Scientist: The target is a bacterial RapZ C-terminal domain-containing protein.

Target sequence: MTELVIDLFSFGYQKSGIPEDETDNNGGFVFDCRFLPNPGREPEYADLTGKDAEVISYLEKYSQVKEFLEAAKKIVDLAIENYLERGFAHLMISFGCTGGQHRSVYCAEHMRRYLAEKPITVKLHHTELERGQP

Starting minibinder: EEVEEKVLVAGDAEELAERLREFMARIEREFDELRRRGELVELRFVFFFTMKNGKFVLKIRVRRRRRRRRRRR

Here is the predicted structure of the unmutated complex.
Amino acid sequence: MTELVIDLFSFGYQKSGIPEDETDNNGGFVFDCRFLPNPGREPEYADLTGKDAEVISYLEKYSQVKEFLEAAKKIVDLAIENYLERGFAHLMISFGCTGGQHRSVYCAEHMRRYLAEKPITVKLHHTELERGQP
Amino acid sequence: EEVEEKVLVAGDAEELAERLREFMARIEREFDELRRRGELVELRFVFFFTMKNGKFVLKIRVRRRRRRRRRRR
Repeated sequence: MTELVIDLFSFGYQKSGIPEDETDNNGGFVFDCRFLPNPGREPEYADLTGKDAEVISYLEKYSQVKEFLEAAKKIVDLAIENYLERGFAHLMISFGCTGGQHRSVYCAEHMRRYLAEKPITVKLHHTELERGQP
Repeated sequence: EEVEEKVLVAGDAEELAERLREFMARIEREFDELRRRGELVELRFVFFFTMKNGKFVLKIRVRRRRRRRRRRR
């Protein structure tokens, strides 16, 4: 049976900031997405999130987004392998962008889908979407 | 409590992964030595990842803690 639980977050650096590890988690990743193309500067995307097809299509046009996520998946896989070998129970993964609405949400959804193929439990938290952002 | 930081910069994901694997292996050997000596520690890795100037930048913070505050008397 798999014992590893992953808490996967999206957040805004100018909003909630990096989520705190308030449990006996064994550490984790903070992925800084602020260098990625920002759909939030465009009026047509301002009220959408990284879960909406329009934002996804916007981001997926850029090879830089794919390169970032491929690297992220590789290093996350190494950590998962290590944690399973050591018997660690928790891994925290956070993706952050400025507002926590577009880029970080997209990346976290992408990672969730990737990790769903593994025999591990993943809990997804879209921090800023759950807080009802102004 | 001890905190050590390492920065890895790589031009591609394969190089990054190889260097990370090597770094973690070295840290794990040190952890095993502490455990063998009867010093129970908590080992945490915190990774900060981004891209700058077309390169991957991974900052690794390694935190080691002893489970007991007091030494045997």

Colleague: All structures and binding outcomes here are computed, and none has been measured.

Scientist: The first trial makes Leu20Tyr and Phe47Ser in the binder. Helical Leu20 touches target Ile75 and Leu78, while strand residue Phe47 touches target Phe29 and pairs its backbone with target Gly28 and Val30. What happens?

Colleague: Binding is predicted to improve, and this becomes the parent for further substitutions. Both new residues keep those contacts, and binder Arg44 gains a hydrogen bond to target Asn25's backbone. Backbone pairing evidently needs no ring at 47, but neither substitution can be credited alone.

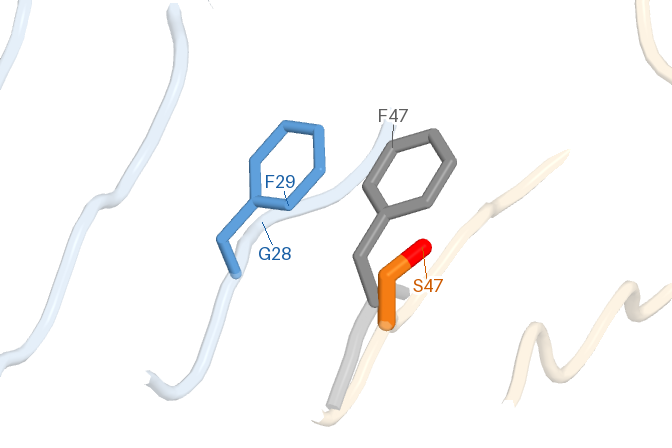
Phe47Ser near target Gly28 and Phe29, with the old side chain gray, the new one orange and target residues blue. Here and below, any dashes link polar atoms that lie close in one sampled model; the text goes by what most predictions agree on, which may be fewer bonds.

Scientist: What about Asp32Lys and Leu58Tyr? The binder's helical Asp32 forms a salt bridge with target Arg86, and its strand residue Leu58 grazes target Ile75.

Colleague: They are predicted to impair binding greatly, so the parent stays. Tyr58 rests against Ile75, but Lys32 puts a positive charge beside Arg86. Turning attraction into repulsion probably hurts, though tyrosine's bulk may contribute.

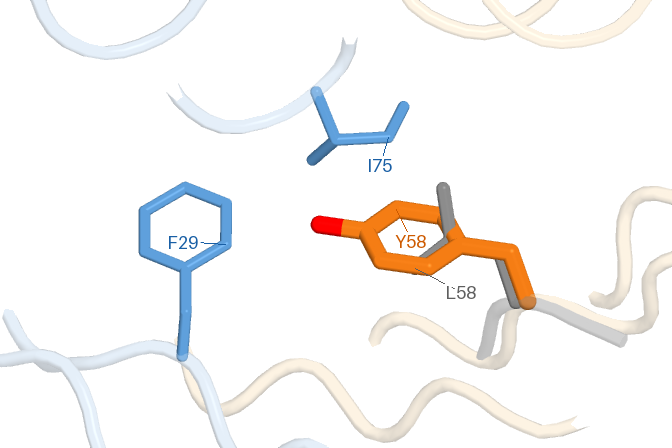
Leu58Tyr with target Phe29 and Ile75.

Scientist: And Ala13Gln with Arg21Pro, in the helix? Ala13 sits against target Ala71 and Lys74, and Arg21 against target Leu78.

Colleague: Predicted binding is severely impaired, and both are dropped. No reliable bound arrangement emerges. Proline lacks the backbone hydrogen a helix needs, making it the likelier cause, but glutamine isn't cleared.

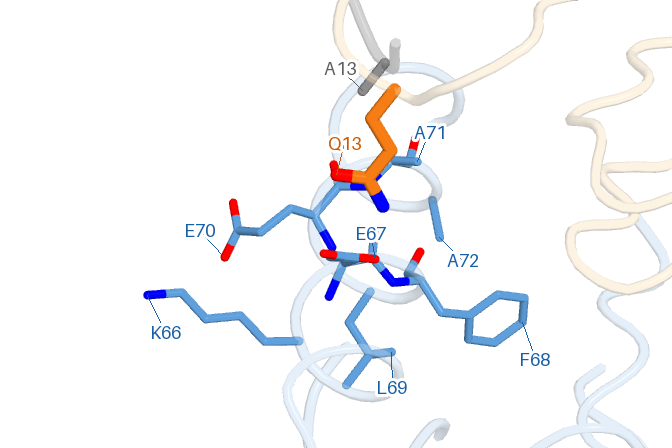
Ala13Gln laid onto the parent's pose, beside target Glu67, Glu70 and Ala71.

Scientist: Next are Arg44Gly and Phe49Ile, on the pairing strand. Arg44 forms a salt bridge with target Asp24 and contacts target Asn25 and Asn26. Phe49's ring meets target Phe31, Phe68 and Ala71.

Colleague: Predicted binding is about unchanged, so the parent stands. Gly44 loses those contacts. Ile49 keeps backbone bonds to target Val30 and Asp32 and touches target Phe29 and Phe31. Arginine seems dispensable, unless isoleucine offsets its loss.

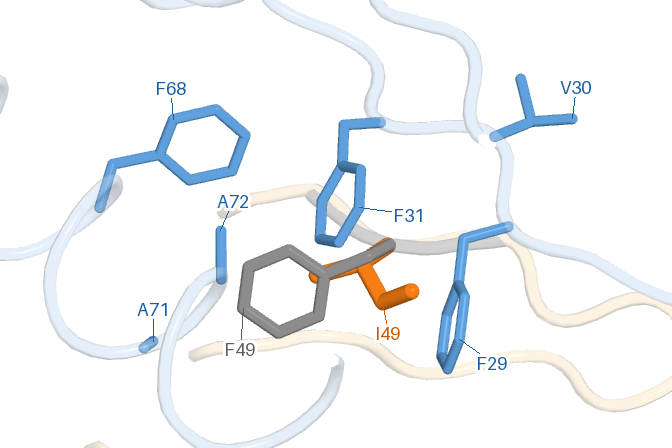
Phe49Ile among target Phe29, Phe31, Phe68 and Ala71.

Scientist: Suppose that arginine changes through Arg44Tyr, alongside Phe48Ile? Binder Phe48 lies on target Val30.

Colleague: This pair is predicted to impair binding sharply and is discarded. Tyr44 lies along target Asp24, Asn25 and Asn26 without the salt bridge, and Ile48 hardly reaches Val30. Since the glycine variant tolerates losing that bridge, an awkward ring or weaker packing at 48 is the more plausible explanation.

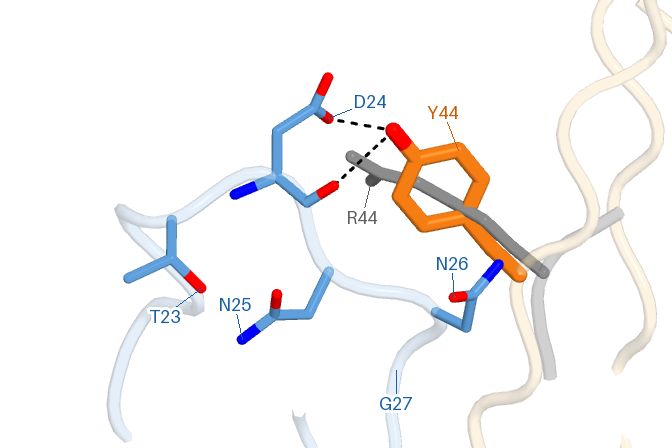
Arg44Tyr beside target Asp24, Asn25 and Asn26.

Scientist: How do Glu28Phe, Phe31Ala and Phe49Leu fare? On the binder helix, Glu28 hydrogen-bonds to target Asn82 and Phe31 brushes target Arg86. Binder Phe49 still meets target Phe31, Phe68 and Ala71.

Colleague: Together they are predicted to improve binding, giving a new parent. Phe28 spreads over target Asn82, Arg86 and Phe88, Ala31 makes no lasting contact, and Leu49 keeps both aromatic partners. The surface buried by Phe28 may explain the gain, though it isn't tested alone.

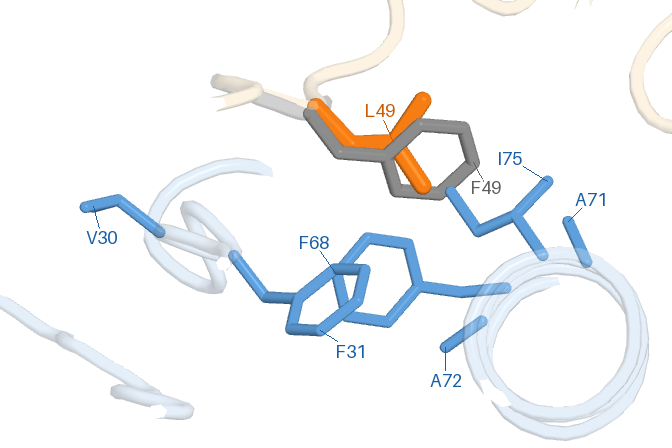
Phe49Leu with target Phe31, Phe68 and Ala71.

Scientist: Now take Asp12Ser, Glu14Asp and Phe48Tyr. Loop residue Asp12 has no stable target contact, helical Glu14 skims target Lys74, and Phe48 covers target Val30.

Colleague: The prediction stays level, and the parent is kept. Ser12 remains unengaged, Asp14 forms a salt bridge with Lys74, and Tyr48 still covers Val30. Either ring apparently serves there.

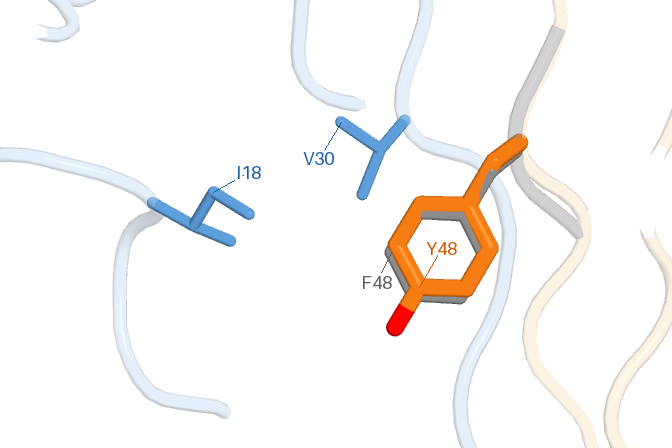
Phe48Tyr near target Ile18 and Val30.

Scientist: What if Glu14Asp, beside target Lys74, comes with Lys52Glu, at a strand position with no regular target partner?

Colleague: No real change in binding is predicted, so neither is retained. Asp14 again bridges to Lys74, and Glu52 finds no partner. Competition from water may leave that bridge worth little.

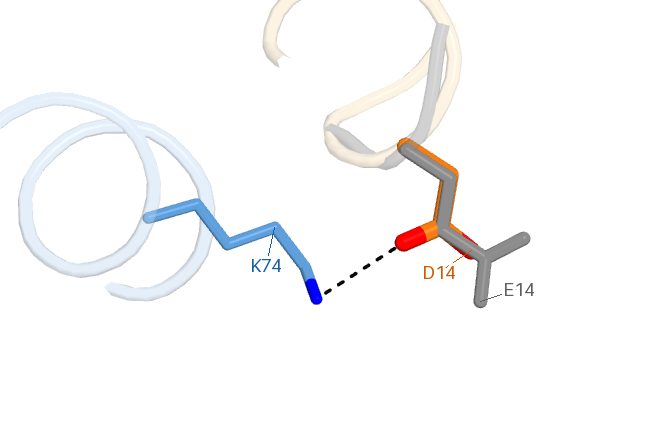
Glu14Asp beside target Lys74.

Scientist: Consider Ala13Glu, Tyr20Leu and Phe28Trp, along the helix. Ala13 touches target Glu70, Ala71 and Lys74; Tyr20 now touches target Phe29, Ile75 and Leu78; Phe28 touches target Asn82, Arg86 and Phe88.

Colleague: A large impairment is predicted, and the parent remains. Glu13 brings negative charge near Glu70, Leu20 loses Phe29, and Trp28 trades Phe88 for target Tyr83. Binder Phe45 also loses its backbone bond to target Asn26. Repulsion and disturbed packing could both contribute.

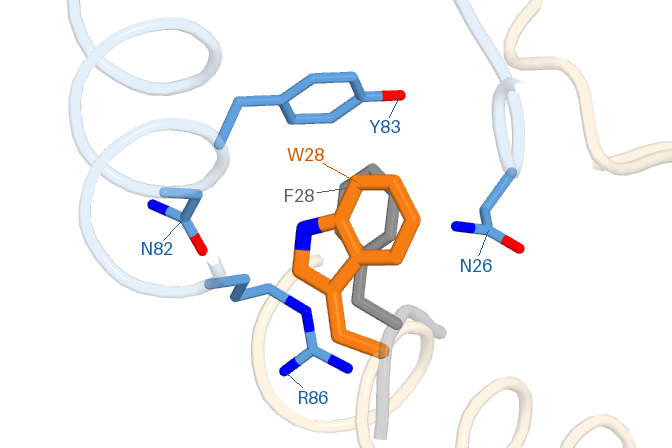
Phe28Trp near target Asn82, Tyr83 and Arg86, with the parent laid onto the new pose.

Scientist: And Glu14Asp with Arg66Lys? Glu14 only just reaches target Lys74, and strand residue Arg66 has no persistent target contact.

Colleague: Expected binding is much the same, and both are left behind. The Asp14 bridge returns without apparent benefit, while Lys66 keeps the same charge outside the interface.

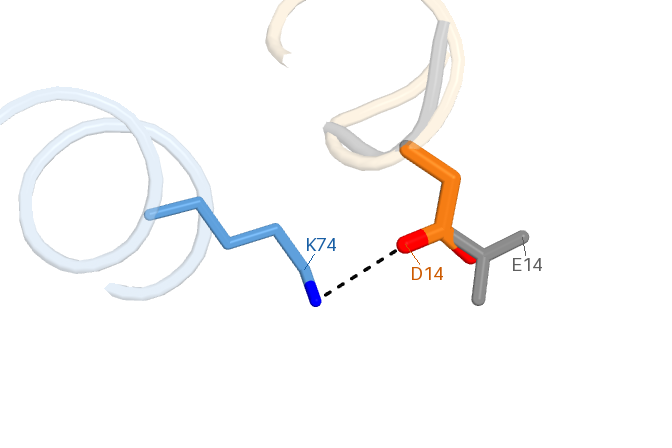
Glu14Asp and the target's Lys74.

Scientist: What of Ala13Lys, Glu42Gly and Ser47Val? Ala13 faces target Glu70, Ala71 and Lys74. On the strand, Glu42 grazes target Asp24, and Ser47 touches target Phe29.

Colleague: They leave predicted binding about where it is, so the parent holds. Lys13 and Val47 keep their predecessors' partners, and Gly42 has none. Position 13 can evidently take a long side chain, suggesting that any trouble with glutamate there comes from charge.

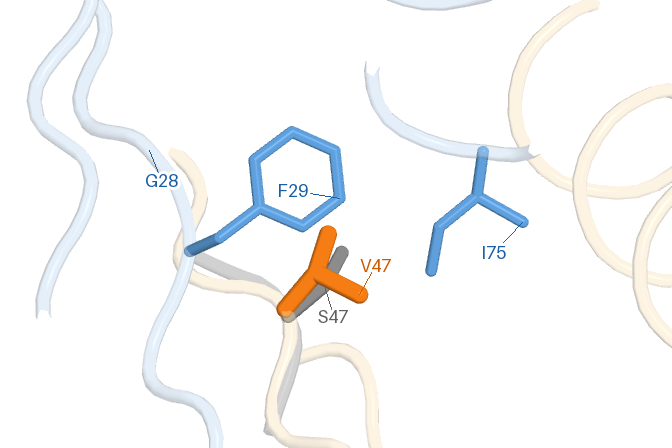
Ser47Val with target Gly28, Phe29 and Ile75.

Scientist: Then come Ala17Ile and Glu42Asp. Helical Ala17 rests on target Lys74, and Glu42 is at the edge of target Asp24.

Colleague: Binding is predicted to hold steady, and neither is adopted. Asp42 makes no stable contact. Ile17 adds target Ile75, but binder Leu16 loses it, and binder Ala13 loses target Glu70 and Lys74. The extra bulk seems merely to redistribute packing.

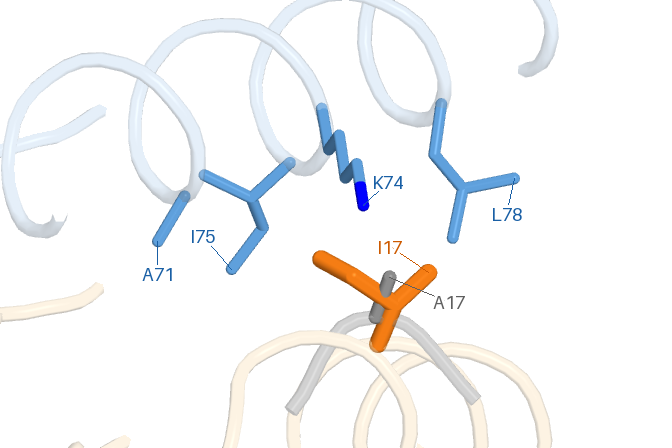
Ala17Ile among target Ala71, Lys74, Ile75 and Leu78.

Scientist: What about just Glu14Asp and Phe48Tyr, facing target Lys74 and Val30 respectively?

Colleague: The predicted effect is neutral, leaving the parent in place. Asp14 makes its bridge and Tyr48 stays on Val30, where the added hydroxyl seems to offer nothing extra.

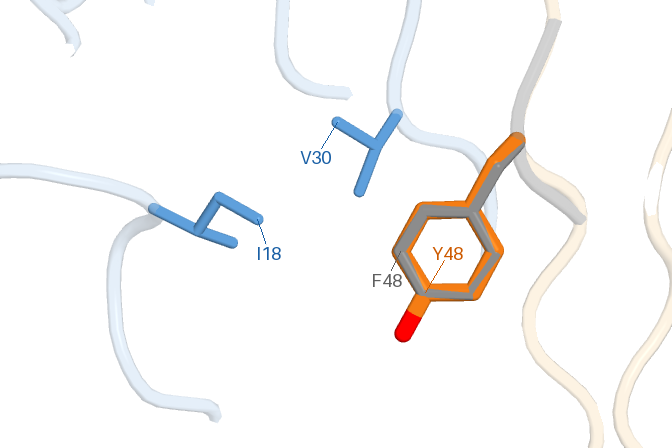
Phe48Tyr alongside target Ile18 and Val30.

Scientist: How about Arg35Tyr, Leu43Gln and Leu49Phe? Helical Arg35 sits near the like charge of target Arg86. On the strand, Leu43's backbone bonds to target Asn26, and Leu49 touches target Phe31 and Phe68.

Colleague: Modelled binding hardly moves, so the parent stays. Tyr35 removes the repulsion but finds no partner, Gln43 only brushes Asn26, and Phe49 regains target Ala71. Gains and losses may cancel.

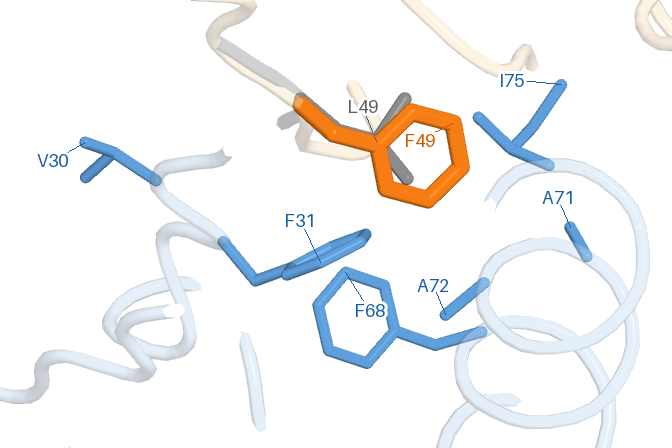
Leu49Phe among target Phe31, Phe68 and Ala71.

Scientist: And Asp32Tyr, Leu49His and Met51Leu? Binder Asp32 pairs with target Arg86, Leu49 sits against those two target rings, and strand residue Met51 touches target Phe35.

Colleague: These are predicted to impair binding heavily, and none is carried forward. The binder can't be placed with confidence, so its contacts are unknown. Losing a salt bridge and putting polar histidine in a hydrophobic patch are both plausible causes.

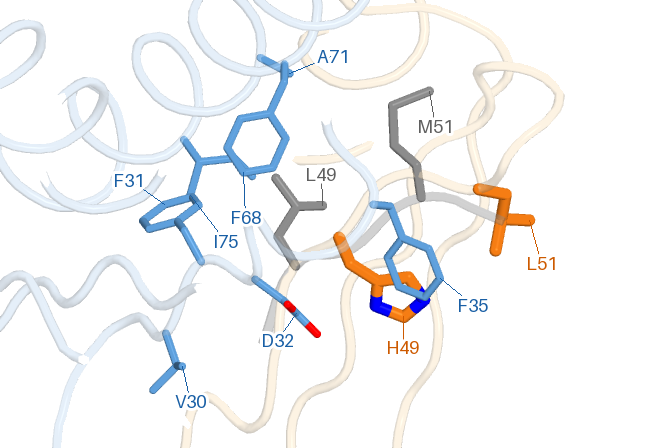
Leu49His and Met51Leu with target Phe31, Phe35 and Phe68.

Scientist: What follows from Arg35Glu, Glu39Tyr and Glu42Lys? Arg35 is still near target Arg86, strand residue Glu39 has no settled target contact, and Glu42 skims target Asp24.

Colleague: Predicted binding improves, and all three are kept. Glu35 forms a salt bridge with Arg86, Tyr39 stays unengaged, and Lys42 lightly touches target Asp24, Asn25 and Asn26. Replacing repulsion with attraction is the likeliest reason, although lysine may also suit that acidic loop.

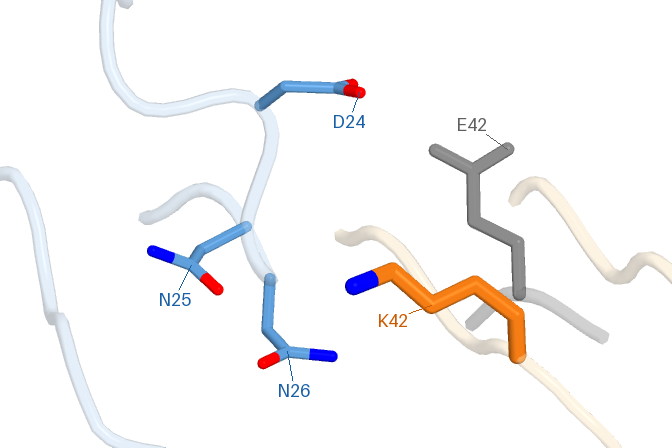
Glu42Lys near target Asp24, Asn25 and Asn26.

Scientist: Which design is best overall?

Colleague: That one, which is predicted to bind far better than the start. It carries Leu20Tyr, Glu28Phe, Phe31Ala, Arg35Glu, Glu39Tyr, Glu42Lys, Phe47Ser and Phe49Leu, and its interface is modelled with confidence.

Final sequence: EEVEEKVLVAGDAEELAERYREFMARIFREADELERRGYLVKLRFVSFLTMKNGKFVLKIRVRRRRRRRRRRR

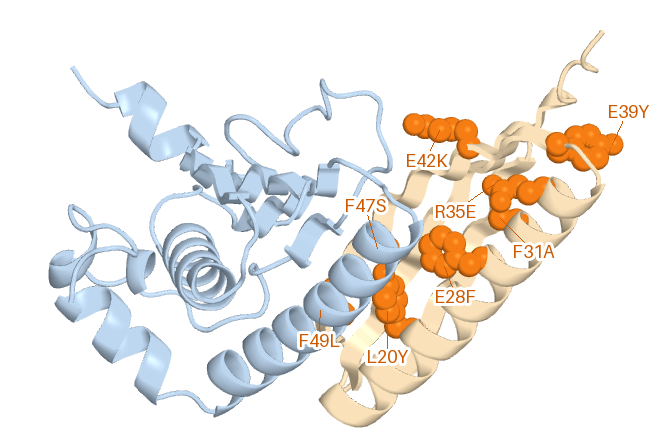
The whole final complex, with the target pale blue, the binder pale orange and side chains that differ from the start as orange spheres.

Scientist: So what does this target want from a binder?

Colleague: The predictions favor a strand whose positions 45, 47 and 49 pair with the target backbone from Asn26 to Asp32. Serine or valine suffices at 47. An aromatic ring suits 48, over target Val30, and a hydrophobic side chain suits 49, against target Phe31.

On the binder helix, they favor tyrosine at 20, against target Phe29, Ile75 and Leu78, and phenylalanine at 28, against target Asn82, Arg86 and Phe88. Acidic residues at 32 and 35 complement target Arg86.

They argue against positive charge at binder position 32, negative charge at 13, proline within the helix and histidine at 49. Tyrosine at 44 combined with isoleucine at 48 also fares poorly, while a firmer salt bridge to target Lys74 brings no evident gain. Because every trial combines substitutions, these preferences for single positions remain inferences.